Interviewer: The target is a BrnT family toxin from Sphingomonadaceae: MIIVWDEPKRQANLVEHGIDFADMGAGFFLSVLVIPAMDGRFAAIGEMHGTITVIFAAVGTEGVSLIFARPASITKPSLLP

The starting antibody Fv, numbered sequentially along each chain, is: VH: QVQLQQSGPGLVKPSGTLSLTCAVSGASINILDQWSWVRQSPGRGLEWIGGIIFDDITGYSPSLKSRVTMSVDQPKNQFSLHLTSVTAADTAVYYCARKYLRDVYWGQGTLVTVSS VL: DIQLTQSPSSLSVSVGDRVTITCRASQAILFLLAWYQQKPGKAPKLLLYAADNLQSGVPSRFSGSGSGTDFTLTISSLQPEDFATYYCQHLTINGFFGGGTKVEIK

Designer: All structures and outcomes here are computed predictions about the interface, not measurements.

Interviewer: How does VH p.Phe54Pro + VL p.Leu30Val + VL p.Asn53Met fare?

Designer: VH Phe54 grazes target Ile74 and Thr75, VL Leu30 rests on target Phe42, Phe56 and Ala58, and VL Asn53 meets target Leu30. The variant ranks far lower and is dropped. No reliable pose emerges; proline may distort CDR-H2, but no mutation is isolated.

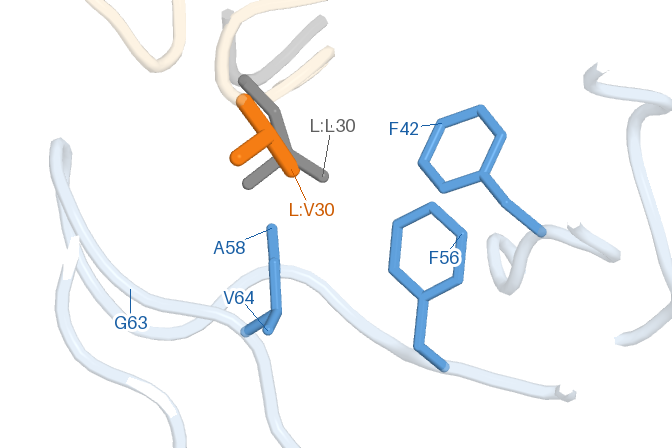
VL p.Leu30Val, old side chain gray and new orange, with target Phe42, Phe56 and Ala58 in blue. Dashes in these pictures mark polar contacts in a single prediction; a bond that most other predictions lack is treated as absent in the text.

Interviewer: And VH p.Leu101Lys + VL p.Leu32Tyr?

Designer: VH Leu101 touches target Ser31; VL Leu32 contacts target Val34 and Phe42. This is a better predicted binder and becomes the baseline. Lysine only skims target Ser31 and Glu47, while tyrosine keeps Val34 and hydrogen-bonds to the target's Phe29 backbone. Either mutation could be responsible.

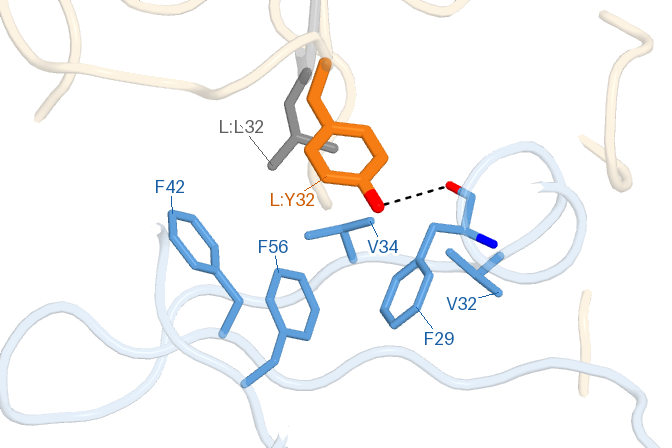
VL p.Leu32Tyr with target Phe29, Val34 and Phe42.

Interviewer: What about VH p.Lys101Arg + VL p.Phe31Asp + VL p.Ile93Val?

Designer: VH Lys101 has those faint contacts, VL Phe31 covers target Met1, Phe29 and Leu30, and VL Ile93 touches target Ile35 and pairs backbones with Val34. The modelled interface deteriorates sharply, so the baseline stays. Arginine meets target Ser31 and Glu47, and valine preserves isoleucine's contacts, but aspartate merely brushes target Met1. Charge probably suits that hydrophobic patch poorly.

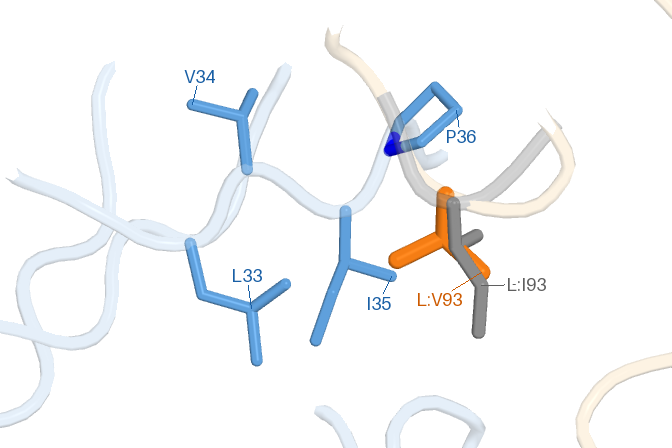
VL p.Ile93Val with target Val34 and Ile35.

Interviewer: VH p.Leu32Phe + VH p.Ile53Thr + VL p.Leu91Phe?

Designer: VH Leu32 lies along target Ile45, Gly46 and Glu47, VH Ile53 contacts target Leu33 and Ile35, and VL Leu91 grazes target Val34. The variant ranks lower and is discarded. On the target, VH Phe32 trades Ile45 for Thr51, VH Thr53 trades Ile35 for Leu79, and VL Phe91 finds no steady partner. Poorer hydrophobic packing against the strands may explain it.

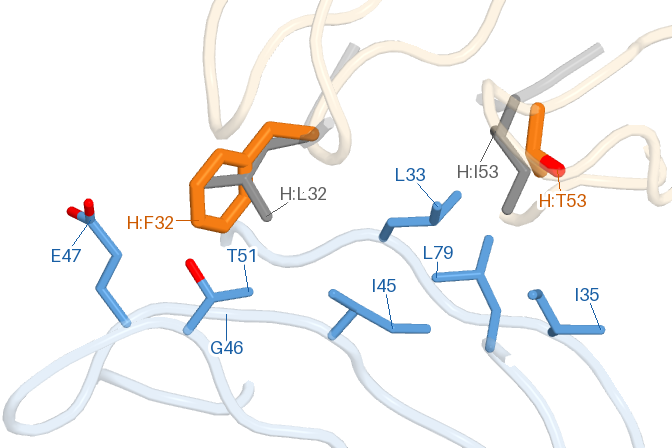
VH p.Leu32Phe + VH p.Ile53Thr with target Leu33, Ile35, Ile45 and Thr51.

Interviewer: What happens with VH p.Asp33Leu + VL p.Phe31Leu?

Designer: VH Asp33 skims target Leu33, and VL Phe31 covers target Met1, Phe29 and Leu30. The pair is expected to hurt and is not kept. VH Leu33 makes no lasting contact, and VL Leu31 loses target Phe29, suggesting that a ring fits there better.

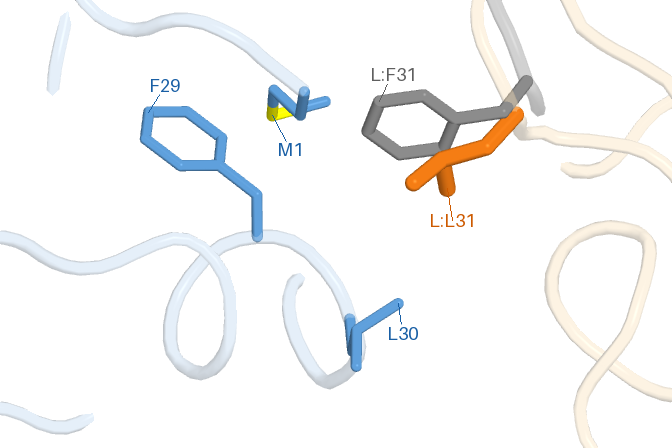
VL p.Phe31Leu with target Met1, Phe29 and Leu30.

Interviewer: And VL p.Leu30Arg + VL p.Thr92Asp?

Designer: In this baseline, VL Leu30 touches target Ala58, and VL Thr92 meets target Val34 and Pro36. This is a much poorer predicted binder, so the baseline holds. It has no dependable pose, possibly because both mutations bring charge to nonpolar surfaces.

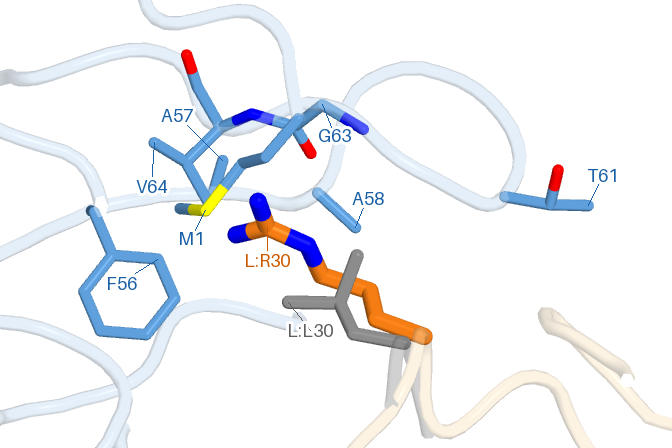
VL p.Leu30Arg laid onto the earlier pose, with target Phe56 and Ala58.

Interviewer: How about VH p.Asp33Ser + VH p.Asp55Asn + VL p.Tyr32Leu?

Designer: VH Asp33 grazes target Leu33, VH Asp55 has no steady partner, and VL Tyr32 contacts target Val34 and the Phe29 backbone. The modelled interface improves, giving a new baseline. The restored leucine gives up the hydrogen bond but regains target Phe42. Serine and asparagine add no contacts, though VH Ile57, Lys101 and Arg102 now engage target Ile35, Ser31 and Leu30, respectively. Removing two negative charges may contribute.

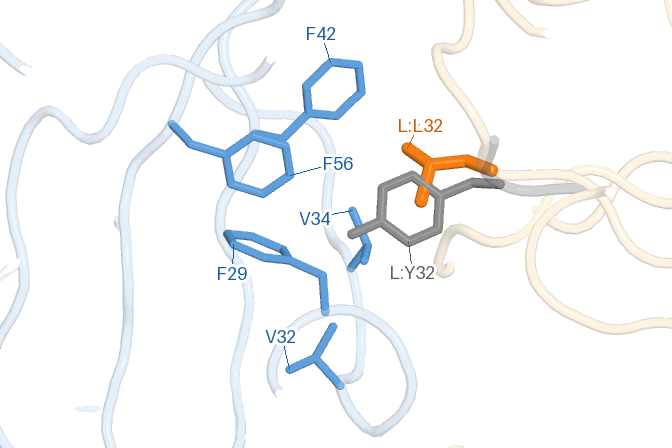
VL p.Tyr32Leu with target Phe29, Val34 and Phe42.

Interviewer: What does VH p.Arg102Tyr do?

Designer: This CDR-H3 arginine leans on target Leu30, in a helix. The mutation is expected to reduce affinity and is dropped. Tyrosine touches target Ser31 instead, and VL Leu32 loses target Phe42. Arginine's flexible chain probably reaches the helix more easily than a rigid ring.

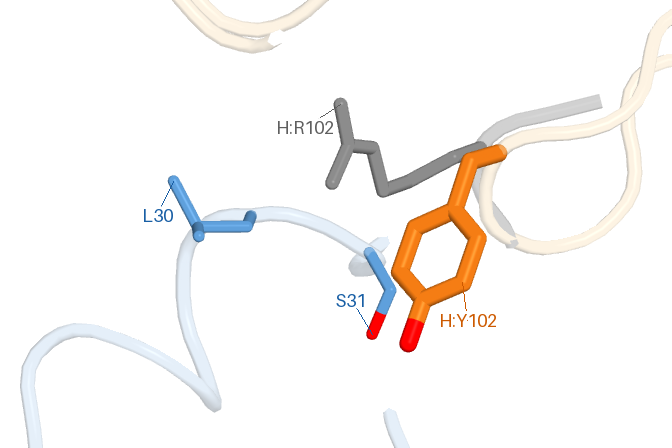
VH p.Arg102Tyr with target Leu30 and Ser31.

Interviewer: VL p.Leu30Asp + VL p.Tyr49His + VL p.Asn94Tyr?

Designer: VL Leu30 rests on target Phe56 and Ala58, VL Tyr49 in the framework meets target Leu30, and VL Asn94 brushes target Pro36. The variant ranks far lower, leaving the baseline unchanged. It cannot be placed confidently; aspartate against hydrophobic strands is one plausible cause.

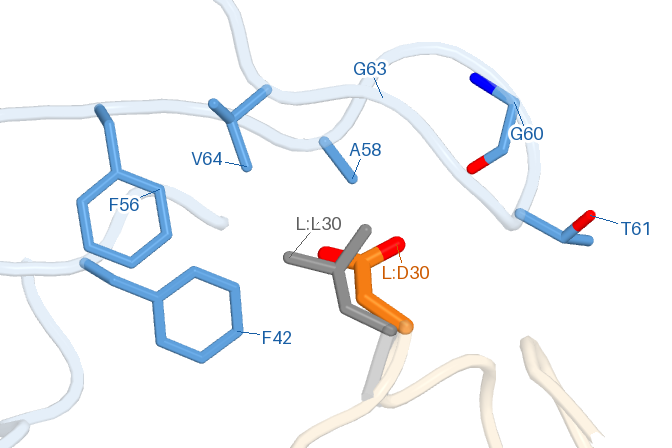
VL p.Leu30Asp laid onto the earlier pose, with target Phe56 and Ala58.

Interviewer: And VH p.Ile53Pro + VL p.Leu30Arg + VL p.Tyr49Asn?

Designer: VH Ile53 contacts target Leu33 and Ile35; both VL residues sit as just described. The modelled interface deteriorates greatly, and nothing carries forward. No convincing pose appears, perhaps because three hydrophobic contact points change together.

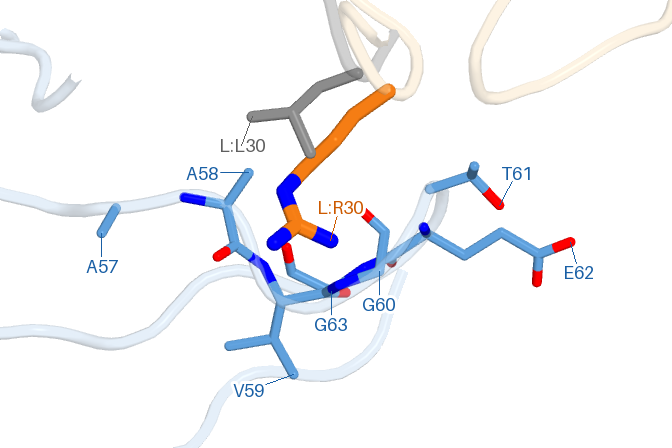
VL p.Leu30Arg laid onto the earlier pose, with target Ala58 and Thr61.

Interviewer: How does VH p.Ile31Ser + VL p.Leu30Ala compare?

Designer: VH Ile31 only grazes target Leu33 and Thr51, while VL Leu30 contacts target Phe56 and Ala58. The pair is expected to enhance affinity and becomes the baseline. Serine has no steady partner, alanine retains target Ala58, and the pose shifts. VH Leu32 gains target Leu33 and VL Thr92 gains target Phe42, although VH Gln34, VH Arg102 and VL Ser67 lose contacts. Smaller side chains may let the Fv settle differently.

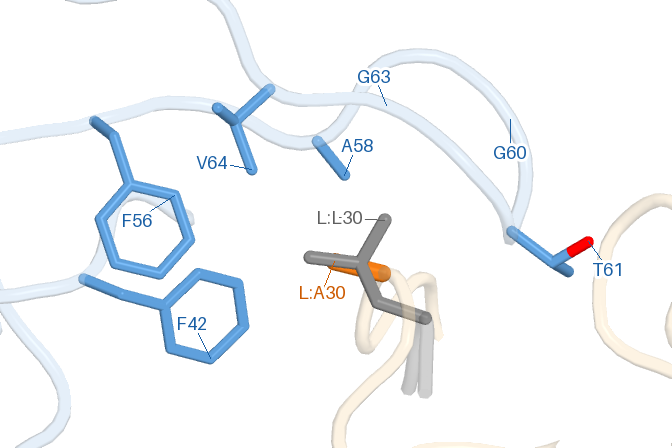
VL p.Leu30Ala with target Phe42, Phe56 and Ala58.

Interviewer: What about VH p.Leu32Tyr + VL p.Ala28Trp?

Designer: VH Leu32 now spans target Leu33, Ile45, Gly46 and Glu47; VL Ala28 skims target Phe42. This is a far poorer predicted binder and is set aside. Its pose is uncertain, but either larger ring might crowd the interface.

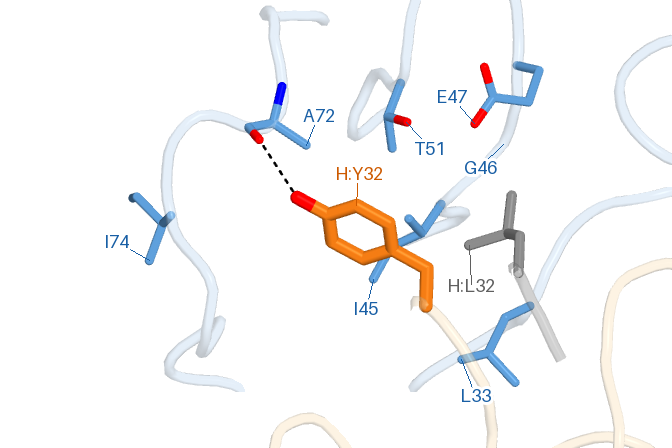
VH p.Leu32Tyr with target Leu33, Ile45 and Glu47.

Interviewer: And VL p.Phe31Tyr?

Designer: This CDR-L1 phenylalanine nestles among target Met1, Phe29, Phe56 and Val64. The variant ranks higher and is the new baseline. Tyrosine keeps those contacts and hydrogen-bonds to the target's Phe29 backbone, while VH Arg102 regains target Leu30. The hydroxyl likely adds a polar anchor without sacrificing aromatic packing.

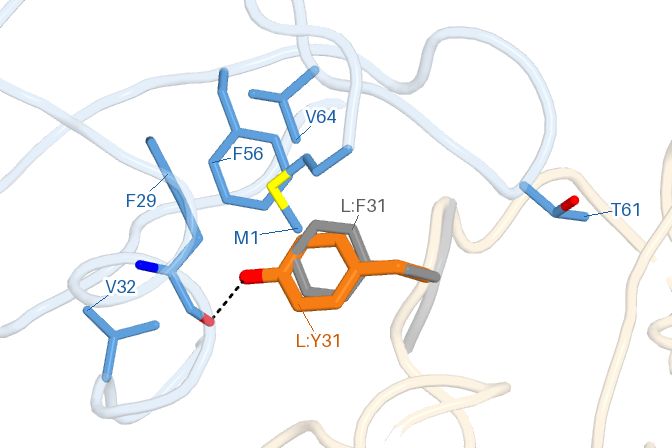
VL p.Phe31Tyr with target Met1, Phe29, Phe56 and Val64.

Interviewer: What does VH p.Lys101Arg do alone?

Designer: The lysine touches target Ser31. Predicted binding is about the same, so lysine stays. Arginine makes the same contact, suggesting that either long, positive side chain serves.

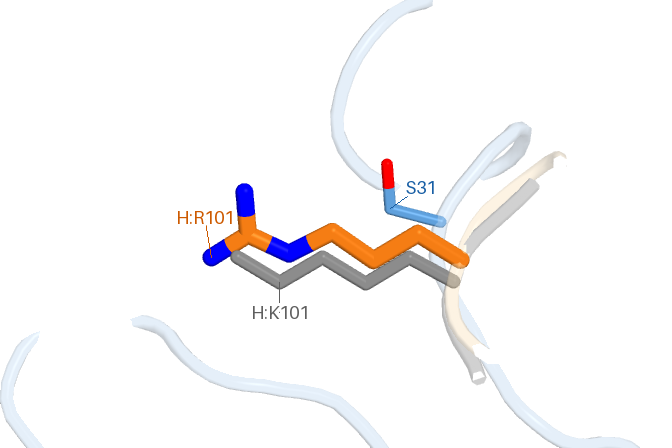
VH p.Lys101Arg with target Ser31.

Interviewer: And VH p.Leu32Tyr alone?

Designer: The leucine still spans target Leu33, Ile45, Gly46 and Glu47. The mutation is expected to hurt badly and is dropped. Tyrosine hydrogen-bonds to the target backbone at Leu33, Ile45 and Gly46, yet VL Tyr49 loses target Leu30, and VL Gly66 and Phe71 lose target Thr61. Accommodating the ring seems to cost VL part of its hold.

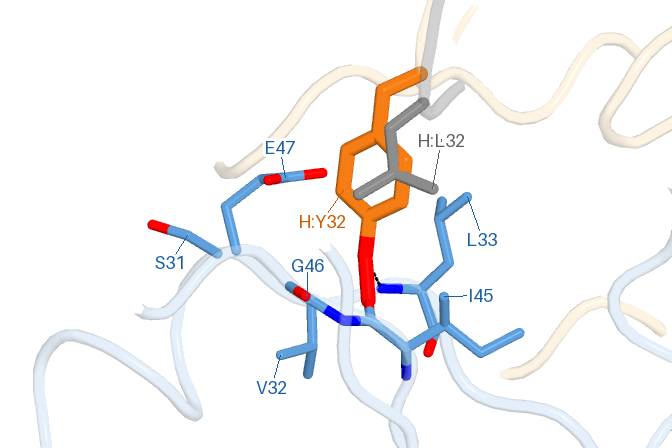
VH p.Leu32Tyr with target Leu33, Ile45 and Gly46.

Interviewer: How about VH p.Phe54Lys?

Designer: This CDR-H2 phenylalanine lightly brushes target Ile45. The variant ranks about level, and the baseline stands. Lysine finds no steady partner, so the ring probably contributes little.

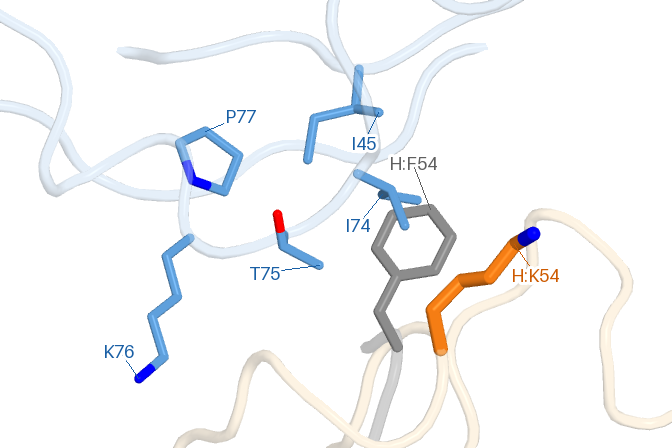
VH p.Phe54Lys with target Ile45, Ile74 and Lys76.

Interviewer: Which design is best overall?

Designer: It carries VH p.Ile31Ser + VH p.Asp33Ser + VH p.Asp55Asn + VH p.Leu101Lys + VL p.Leu30Ala + VL p.Phe31Tyr, and ranks far higher than the start, with a confidently predicted interface.

Its sequence is: VH: QVQLQQSGPGLVKPSGTLSLTCAVSGASINSLSQWSWVRQSPGRGLEWIGGIIFNDITGYSPSLKSRVTMSVDQPKNQFSLHLTSVTAADTAVYYCARKYKRDVYWGQGTLVTVSS VL: DIQLTQSPSSLSVSVGDRVTITCRASQAIAYLLAWYQQKPGKAPKLLLYAADNLQSGVPSRFSGSGSGTDFTLTISSLQPEDFATYYCQHLTINGFFGGGTKVEIK

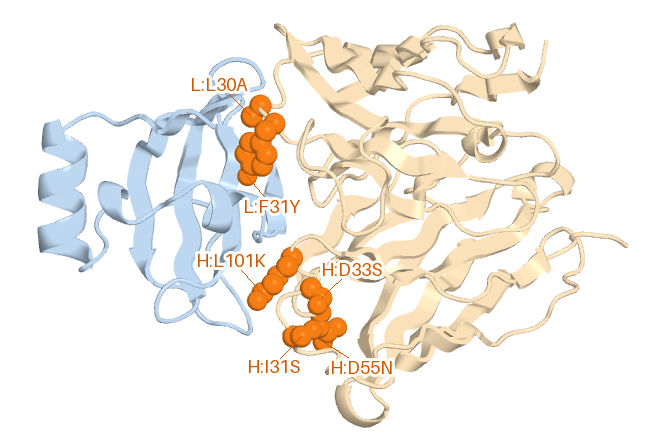
The final complex, target pale blue and binder pale orange, with side chains that differ from the start as orange spheres.

Interviewer: What does this target want from a binder?

Designer: The predictions favor hydrophobic packing on its strands and helix, supported by backbone hydrogen bonds. In VL, that means an aromatic at 31, preferably tyrosine, against target Phe29, and Leu32 and Thr92 against target Val34 and Phe42. VL Ile93 pairs backbones with target Val34, and a small, uncharged residue appears to suit VL 30.

In VH, they favor aliphatic Leu32, Ile53 and Ile57 over the patch formed by target Leu33, Ile35 and Ile45. VH Arg102 joins VL Tyr49 on target Leu30, and VH Asp56 forms a salt bridge with target Lys76. VH 101 accepts lysine or arginine, and VH 54 tolerates lysine.

They disfavor aromatics at VH 32 and tyrosine at VH 102. Charge at VL 30 or 31 and proline in CDR-H2 also look risky, though that evidence comes only from combined mutations.